The target is an HTH cro/C1-type domain-containing protein from Acinetobacter: MTSTTDRINQKMKELGLSQADVMRGTGAGRATVSGWINGSNAPSAKYLESLAKTLKTTSSWILNGKEDSDRKLDNSVSLDLVATVTYAPVISWVQAGDFTDMESISNLAECEKLPLVPGAGKRSFYLEVKGLSNAPYFEEGEKICIDPDYQLCDIHTGEMIVVKCNDTATFKALISESNGYYLKPLNPNWSEQVIPLNEDCVLVGKYVGSFKPSRKFNLS

The starting design is a 64-residue minibinder: SKNYTPEEISRILAEFRELIKQAKRDGEIWMLNFIELLLEFYLKRHPDSPNAKTARELLEMIRQ

The two are predicted to dock like this:
């Protein structure tokens, strides 16, 4: 059996609403909304209608967990729009290099999420670019989307991949030759320019798009 | 990377079980997809580990 507090938190999580969003939707102060979320206060009649509207549900459901038969077409449309947005997590390079390194897994519910790049497979994830091996084409802080549902034979020369060699994941361009596969950094000034992809390396996934962070350019 | 003991993996898989239940309740499809990926990767590398049976059970739970 769920409590009013549980139902409020459930709807906030479903809709991606912050405390500030609930404050704006209800007109309630921060302490009042915090009390609803932590269970120290129940919503009073004064706020119940606006809270139900903000949470896209009914007062009856908030108070008792009982559904009214008043589900409207507008709610259905809103649910359809939310259901079409797919997200992917931003994970660490340590985790990409060794998925059995599970320490960061306990934080999955709180990890950064980004909308999935159009056309990417639904099991894709993001990594944040670090280092200069692919500068200037990939900048530090850029979130690269990696689709794990490719095989190496489906990836062409010049496409970017993430591979794990030993315990280290790396992001490089693939070179496909008749005699084997090679990795190339995109930075022409990088010390290692052609790296054989040996049998100890495992494909993690293919780069399928990215989000660049905003930045300030030096105009001097 | 770090090598985890079978007991540490067992605790992590117990956490996965709770996350899967929560994600199903909350409709968090991305979390189900990502945990599925992690479990498949684990089983590919450790198909005969003491925890492999549990990992397969969790995959079935996701796919229901």
């Amino acid at each position: 059996m769920t409590s009013t507090t549980d139902r409020i938190n459930q709807k906030m999580k479903e809709l991606g609403l912050s405390q500030a969003d609930v404050m704006r939707g209800t007109g309630a102060g921060r302490a009042t909304v915090s009390g609803w979320i932590n269970g120290s206060n129940a919503p009073s009649a004064k706020y119940l209608e606006s809270l139900a509207k903000t949470l896209k549900t009914t007062s009856s459901w908030i108070l008792n967990g009982k559904e009214d038969s008043d589900r409207k077409l507008d709610n259905s449309v809103s649910l359809d729009l939310v259901a079409t947005v797919t997200y992917a997590p931003v994970i660490s390079w340590v985790q990409a290099g060794d998925f059995t390194d599970m320490e960061s897994i306990s934080n999955l519910a709180e990890c950064e999420k980004l909308p999935l790049v159009p056309g990417a497979g639904k099991r894709s994830f993001y990594l944040e670019v670090k280092g200069l091996s692919n500068a200037p084409y990939f900048e530090e802080g850029e979130k690269i989307c990696i689709d794990p549902d490719y095989q190496l034979c489906d990836i062409h020369t010049g496409e970017m991949i993430v591979v794990k060699c030993n315990d280290t994941a790396t992001f490089k361009a693939l070179i496909s030759e008749s005699n084997g596969y090679y990795l190339k950094p995109l930075n022409p000034n990088w010390s290692e320019q052609v790296i054989p992809l040996n049998e100890d390396c495992v494909l993690v996934g293919k780069y399928v798009g990215s989000f660049k962070p905003s930045r300030k350019f030096n105009l001097s | 990377s770090k090598n985890y003991t079978p007991e540490e993996i067992s605790r992590i898989l117990a956490e996965f079980r709770e996350l899967i239940k929560q994600a199903k309740r909350d409709g968090e499809i991305w979390m189900l997809n990502f945990i599925e990926l992690l479990l498949e990767f684990y089983l590919k590398r450790h198909p005969d580990s003491p925890n492999a049976k549990t990992a397969r059970e969790l995959l079935e739970m996701i796919r229901q």

The site combines a nonpolar surface (target P89, I91, F99, M102, I105, L108 and F125) with acidic D98, D101 and E103 and basic K122 and R123. The binder's first helix rests on M102 and I105, while its second supplies most of the interface. Residues numbered up to 64 below are the binder's, and higher numbers are the target's.

All structures and binding effects here are computed, not measured. Each design is compared with the template, the best design so far.

What happens with M31→Y, F34→T, L38→E and R45→K together? The design ranks far worse. It has no reliable pose, so only the old contacts offer clues. F34 lies against target P89, I91, L108 and F125, and L38 against F99 and I105. A small threonine and an acidic glutamate plausibly suit these surfaces poorly, though no replacement is isolated.

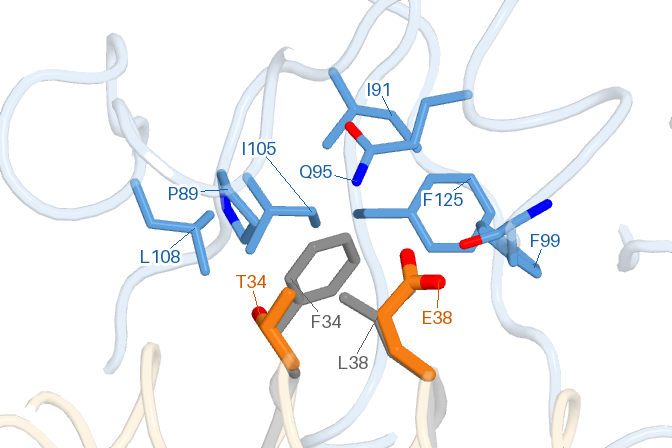
F34→T and L38→E, overlaid on the template's pose near target P89, F99 and I105, with old side chains gray, new ones orange and target residues blue. Only one of the repeated predictions is pictured each time, with dashes for its possible hydrogen bonds; the text counts only contacts that most of the models share.

How does L38→K fare alone? It is predicted to be beneficial and enters the template. Leucine touches target F99 and I105, whereas lysine hydrogen-bonds to the backbone of D98, F99 and D101, whose carbonyl oxygens probably suit its charged tip. The pose also shifts: binder E15 gains a hydrogen bond to S104, while S1 and Y4 lose theirs to D98 and D101.

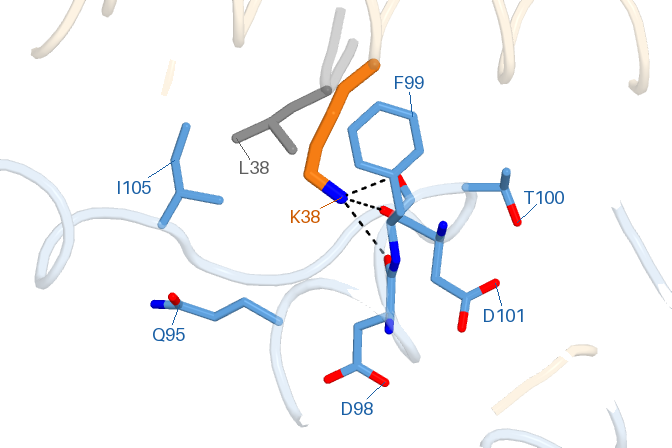
L38→K beside target D98, F99, D101 and I105.

What does L13→M do in the first helix? The design ranks worse. Methionine settles against target M102, which leucine only grazes, but binder I9 loses its contact with M102, and R45 its bonds to T100 and D101. The local gain may not repay those losses.

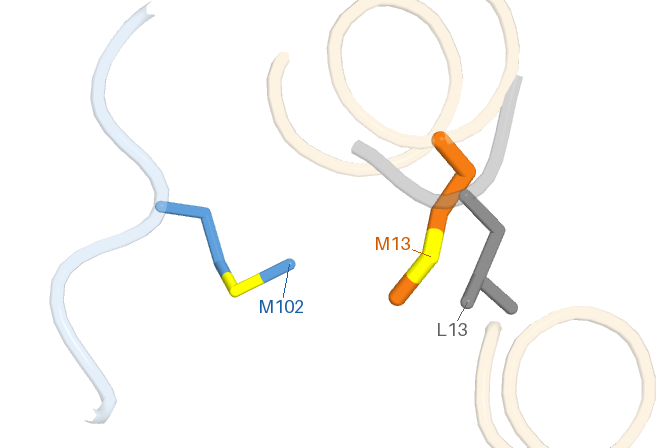
L13→M beside target M102.

What about L37→A with F41→Y in the second helix? The pair ranks better and is carried forward. Alanine keeps leucine's contacts with target F99 and R123 but gives up P148, and tyrosine, like phenylalanine, meets F99 and T100. Binder F34 trades I105 for P89. A smaller residue at 37 may let the helix settle differently, but neither replacement earns the credit alone.

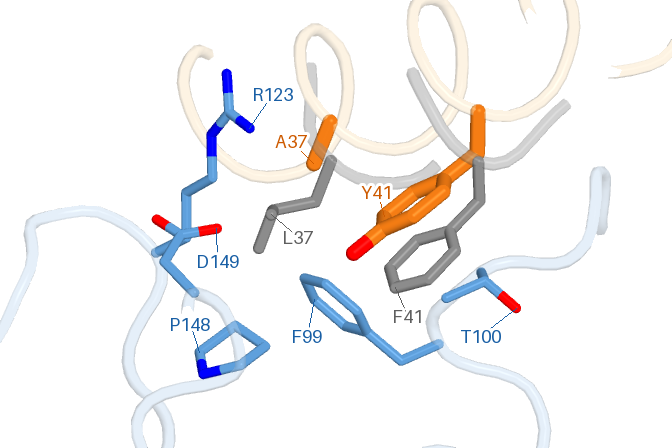
L37→A and F41→Y near target F99, T100, R123 and P148.

What follows from E15→N, E36→Y, K38→N and Y42→V? The set is predicted to be strongly deleterious, and no dependable pose emerges. In the template, E15 hydrogen-bonds to target S104 and the backbone of I105 and S106, E36 pairs with K122 and R123, K38 bonds to the backbone around F99, and Y42 touches M102. Removing three well-matched charged side chains at once may be the cause.

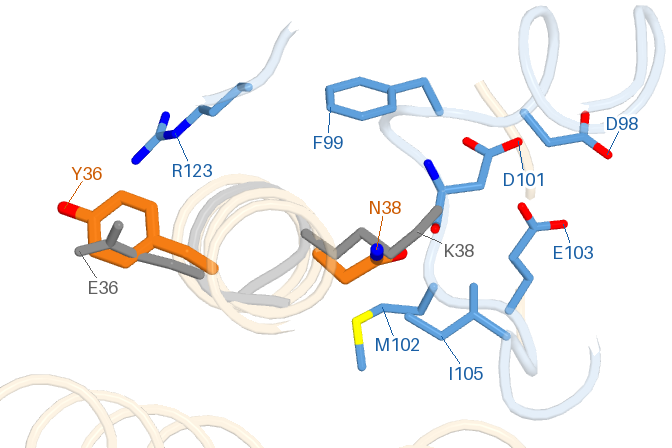
K38→N and E36→Y, overlaid on the template's pose near target D98, F99, D101 and R123.

How do E15→K and F34→S fare? They rank far worse, leaving the binder's placement uncertain. Lysine cannot accept hydrogen bonds as E15 can around target S104, and serine is too small to cover P89, F99, L108 and F125 as F34 does. Either loss could be responsible.

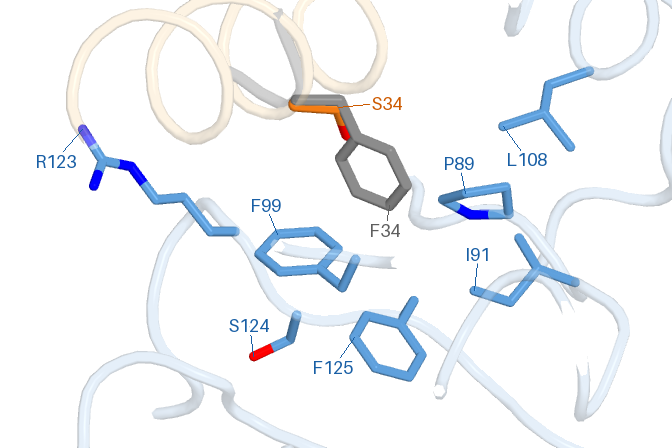
F34→S, overlaid on the template's pose near target P89, F99, L108 and F125.

What is the effect of W30→F with E36→D? It is predicted to be strongly deleterious, with no trustworthy pose. W30 spans target P89, L108, C111 and K113, and E36 forms salt bridges with K122 and R123. Each replacement keeps its chemical class but is smaller, suggesting that size or reach matters at one position or both.

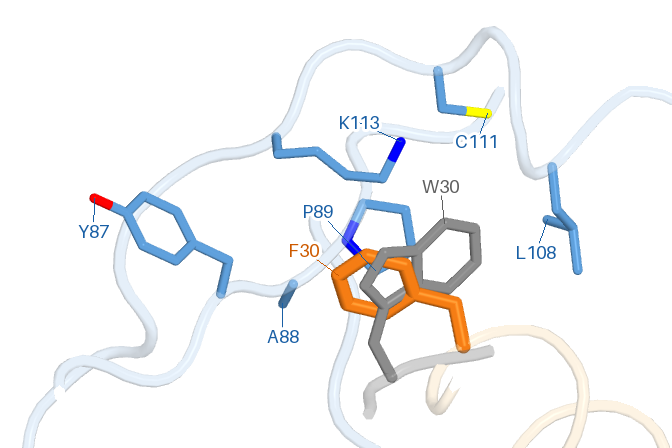
W30→F among target P89, L108, C111 and K113.

What does F16→Y change? The replacement is predicted to be neutral, and the template stays. Both rings lie on target M102 and I105. Tyrosine adds a hydrogen bond to the backbone of E103, while binder M31 loses touch with I105. The new bond may only repay the cost of taking the hydroxyl out of water.

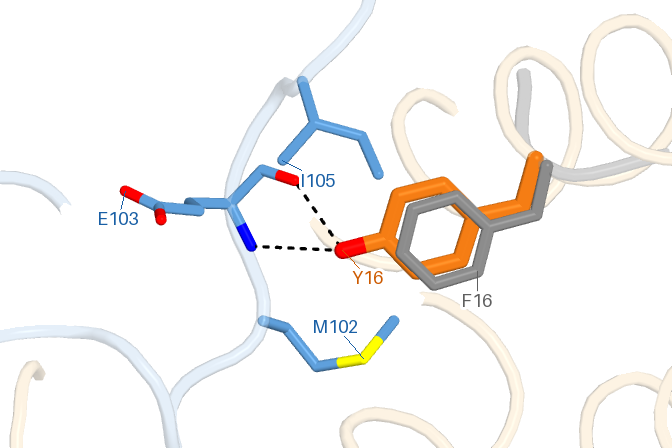
F16→Y beside target M102, E103 and I105.

How does a design with Y4→R, I9→V, F34→Y and E40→D compare? It ranks better and becomes the template. In the binder's opening loop, R4 exchanges tyrosine's contacts with target M102 for a salt bridge with E103. Y34 keeps P89, F99 and L108, and meets I91 and I105 instead of R123 and F125. V9 still touches M102, and D40 still pairs with R123. The new charge pair and ring contacts are plausible contributors, though neither is tested alone.

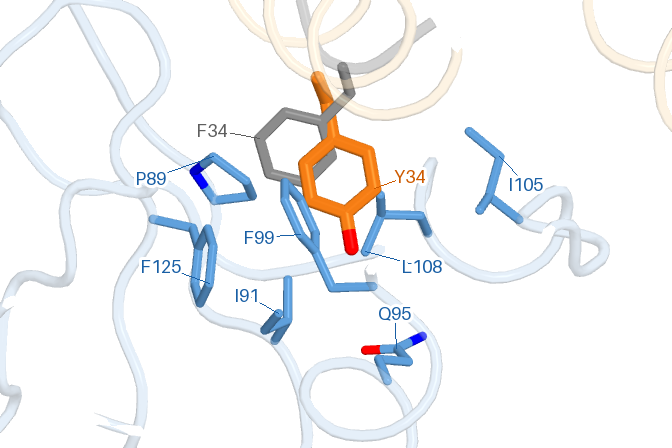
F34→Y among target P89, I91, F99, I105 and L108.

What about I29→E in the second helix? The design ranks about the same and is not kept. Neither side chain makes lasting contact with the target, which probably explains why the added charge matters so little.

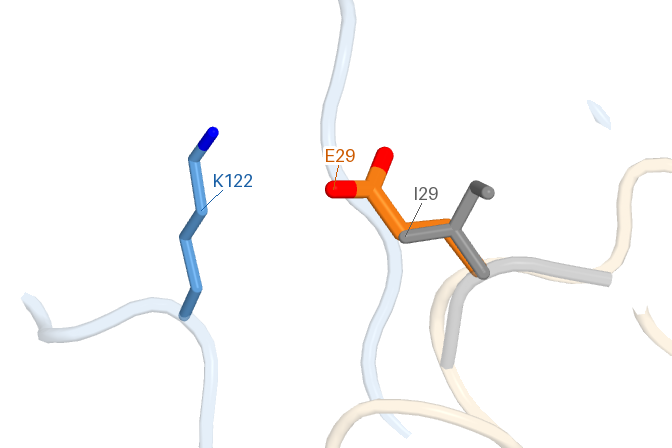
I29→E shown with target K122.

What do R4→P and Y42→L do together? The pair is predicted to be deleterious. Proline gives up the salt bridge with target E103. Leucine still touches M102 as tyrosine does, though with less surface to offer. The lost charge pair is a reasonable suspect, but the two effects are not separated.

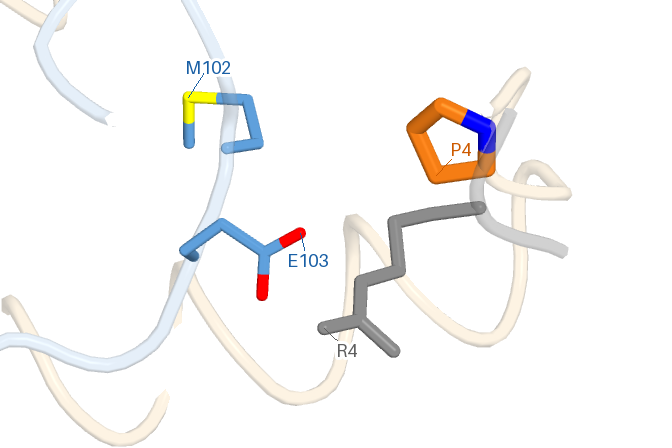
R4→P near target M102 and E103.

How do I12→L and E36→D fare? They are predicted to be neutral, so the template is unchanged. Leucine keeps target M102 and E103 and adds S104, while binder V9 loses M102. Aspartate preserves the salt bridge with R123. This tolerance points to W30→F as the likelier problem in the earlier pairing with E36→D, although the template has since changed.

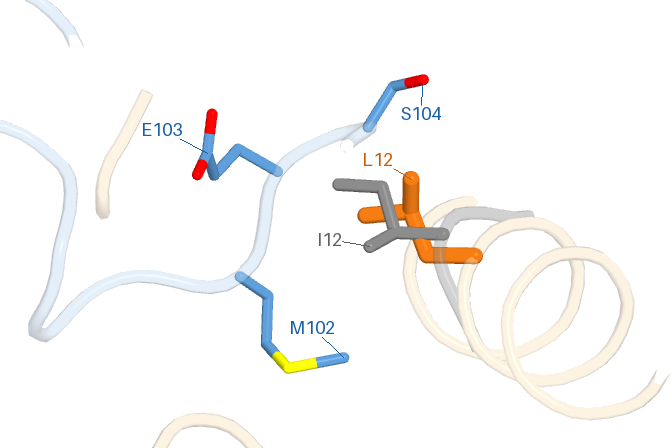
I12→L beside target M102, E103 and S104.

What results from V9→I, L13→F, F16→Y and Y41→K? The design ranks far worse. All three first-helix positions still touch target M102, and Y16 bonds to the backbone of E103, but K41 abandons tyrosine's contact with T100 and only brushes D101. The pose shifts, parting binder R4 from E103 and W30 from C111 and K113. Crowding around M102, loss of the ring at 41, or both may be responsible.

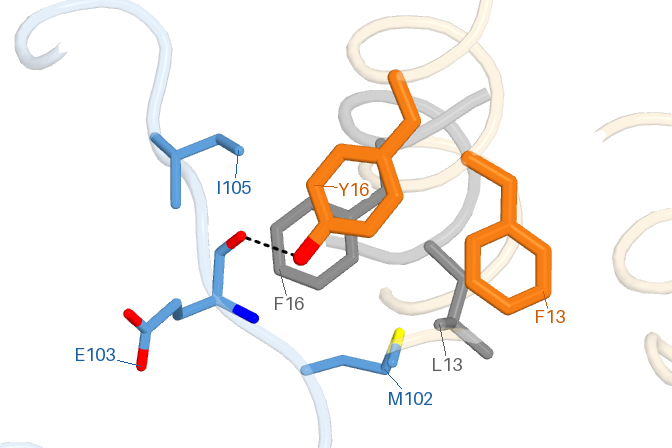
F16→Y and L13→F near target M102, E103 and I105.

Where do I12→T, E15→G, I35→V and Y41→F lead? Together they are predicted to be strongly deleterious. Glycine loses E15's hydrogen bonds along target S104 to S106, and valine loses I35's contact with I105. In a shifted pose, residue 12 moves from M102 and E103 to F99 and I105, and residue 41 from T100 to G97 and V202. The first helix seems to lose its anchoring, and glycine may also destabilize it.

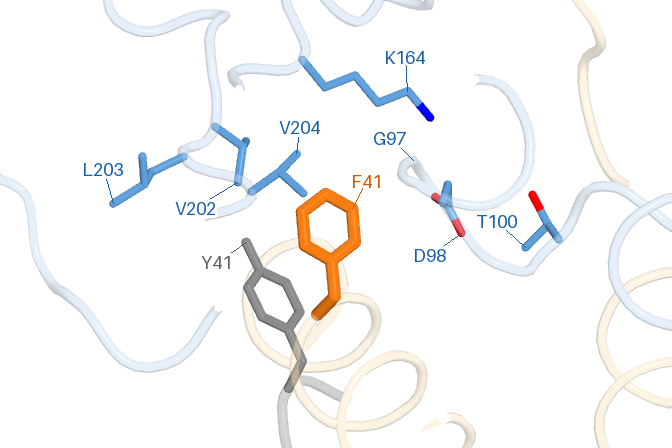
Y41→F near target G97, T100 and V202.

What happens with Y34→L and E36→S? The pair ranks far worse. Leucine retains target F99 and I105 but misses P89, I91 and L108. At 36, a backbone hydrogen bond replaces the salt bridge with R123. Reduced nonpolar coverage and the missing charge could both contribute.

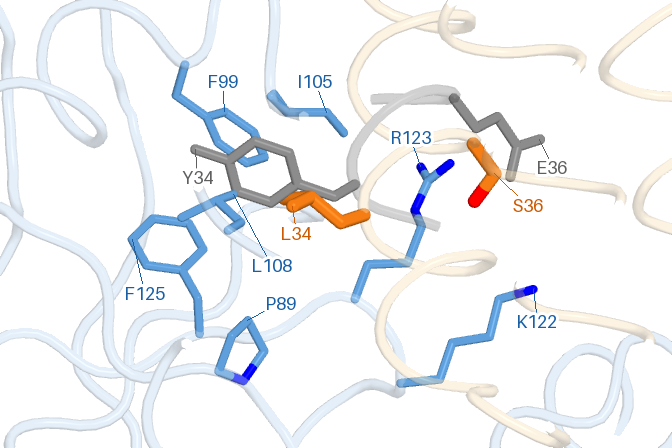
Y34→L and E36→S near target P89, F99, I105, L108 and R123.

How does a design with K2→R, F16→Y, E36→D and Y41→R compare? It ranks far worse. R2 turns a glancing contact with target E103 into a salt bridge, Y16 bonds to that residue's backbone, and D36 keeps R123. R41 leaves T100 for F99 and V204, hydrogen-bonding to the backbone of P148, L203 and V204. These added contacts do not explain the result. Since F16→Y and E36→D appear in neutral designs, suspicion falls on the arginines, perhaps through the cost of burying a charge at 41.

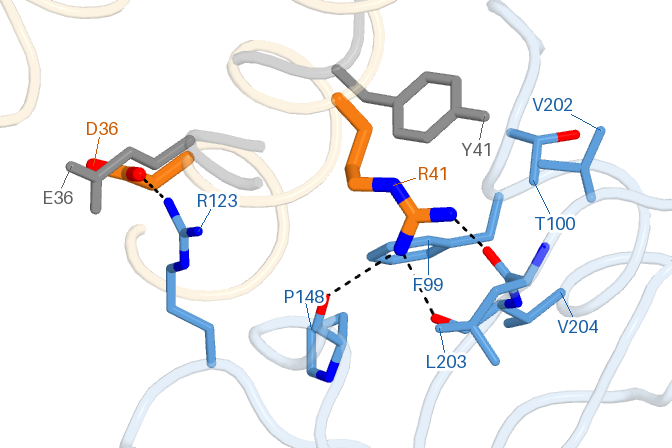
Y41→R and E36→D near target F99, T100, R123, P148 and V204.

The best design overall carries Y4→R, I9→V, F34→Y, L37→A, L38→K, E40→D and F41→Y, ranks far better than the start, and has a confidently predicted interface: SKNRTPEEVSRILAEFRELIKQAKRDGEIWMLNYIEAKLDYYLKRHPDSPNAKTARELLEMIRQ

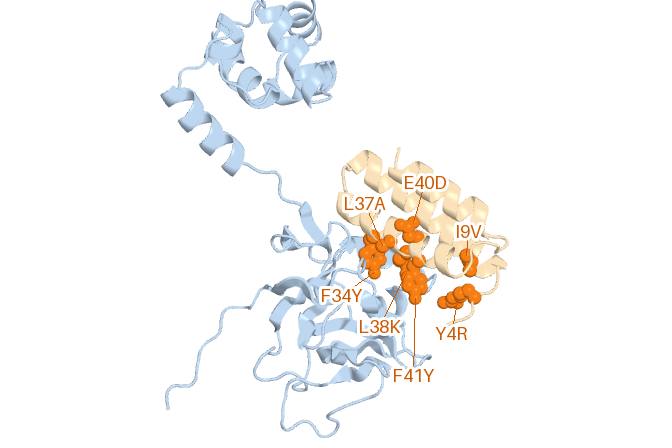
The final complex, with the target pale blue, the binder pale orange and side chains that differ from the start as orange spheres.

The predictions favor large aromatic residues at binder positions 30 and 34, covering the target around P89 and L108, and nonpolar residues at 9, 12, 13 and 16 around M102. They favor lysine at 38, bonded to the backbone of D98, F99 and D101, which is the only gain traced to a single replacement. Combined replacements also support arginine at 4 facing E103, glutamate at 15 beside S104, alanine at 37, tyrosine at 41 on T100, and acidic residues at 36 and 40 facing R123.

They disfavor methionine at 13 and, on evidence from combinations, smaller side chains at 30 or 34, a positive charge at 41, and loss of E15 or the acid at 36. An extra contact alone does not ensure better predicted binding, particularly when established ones are lost.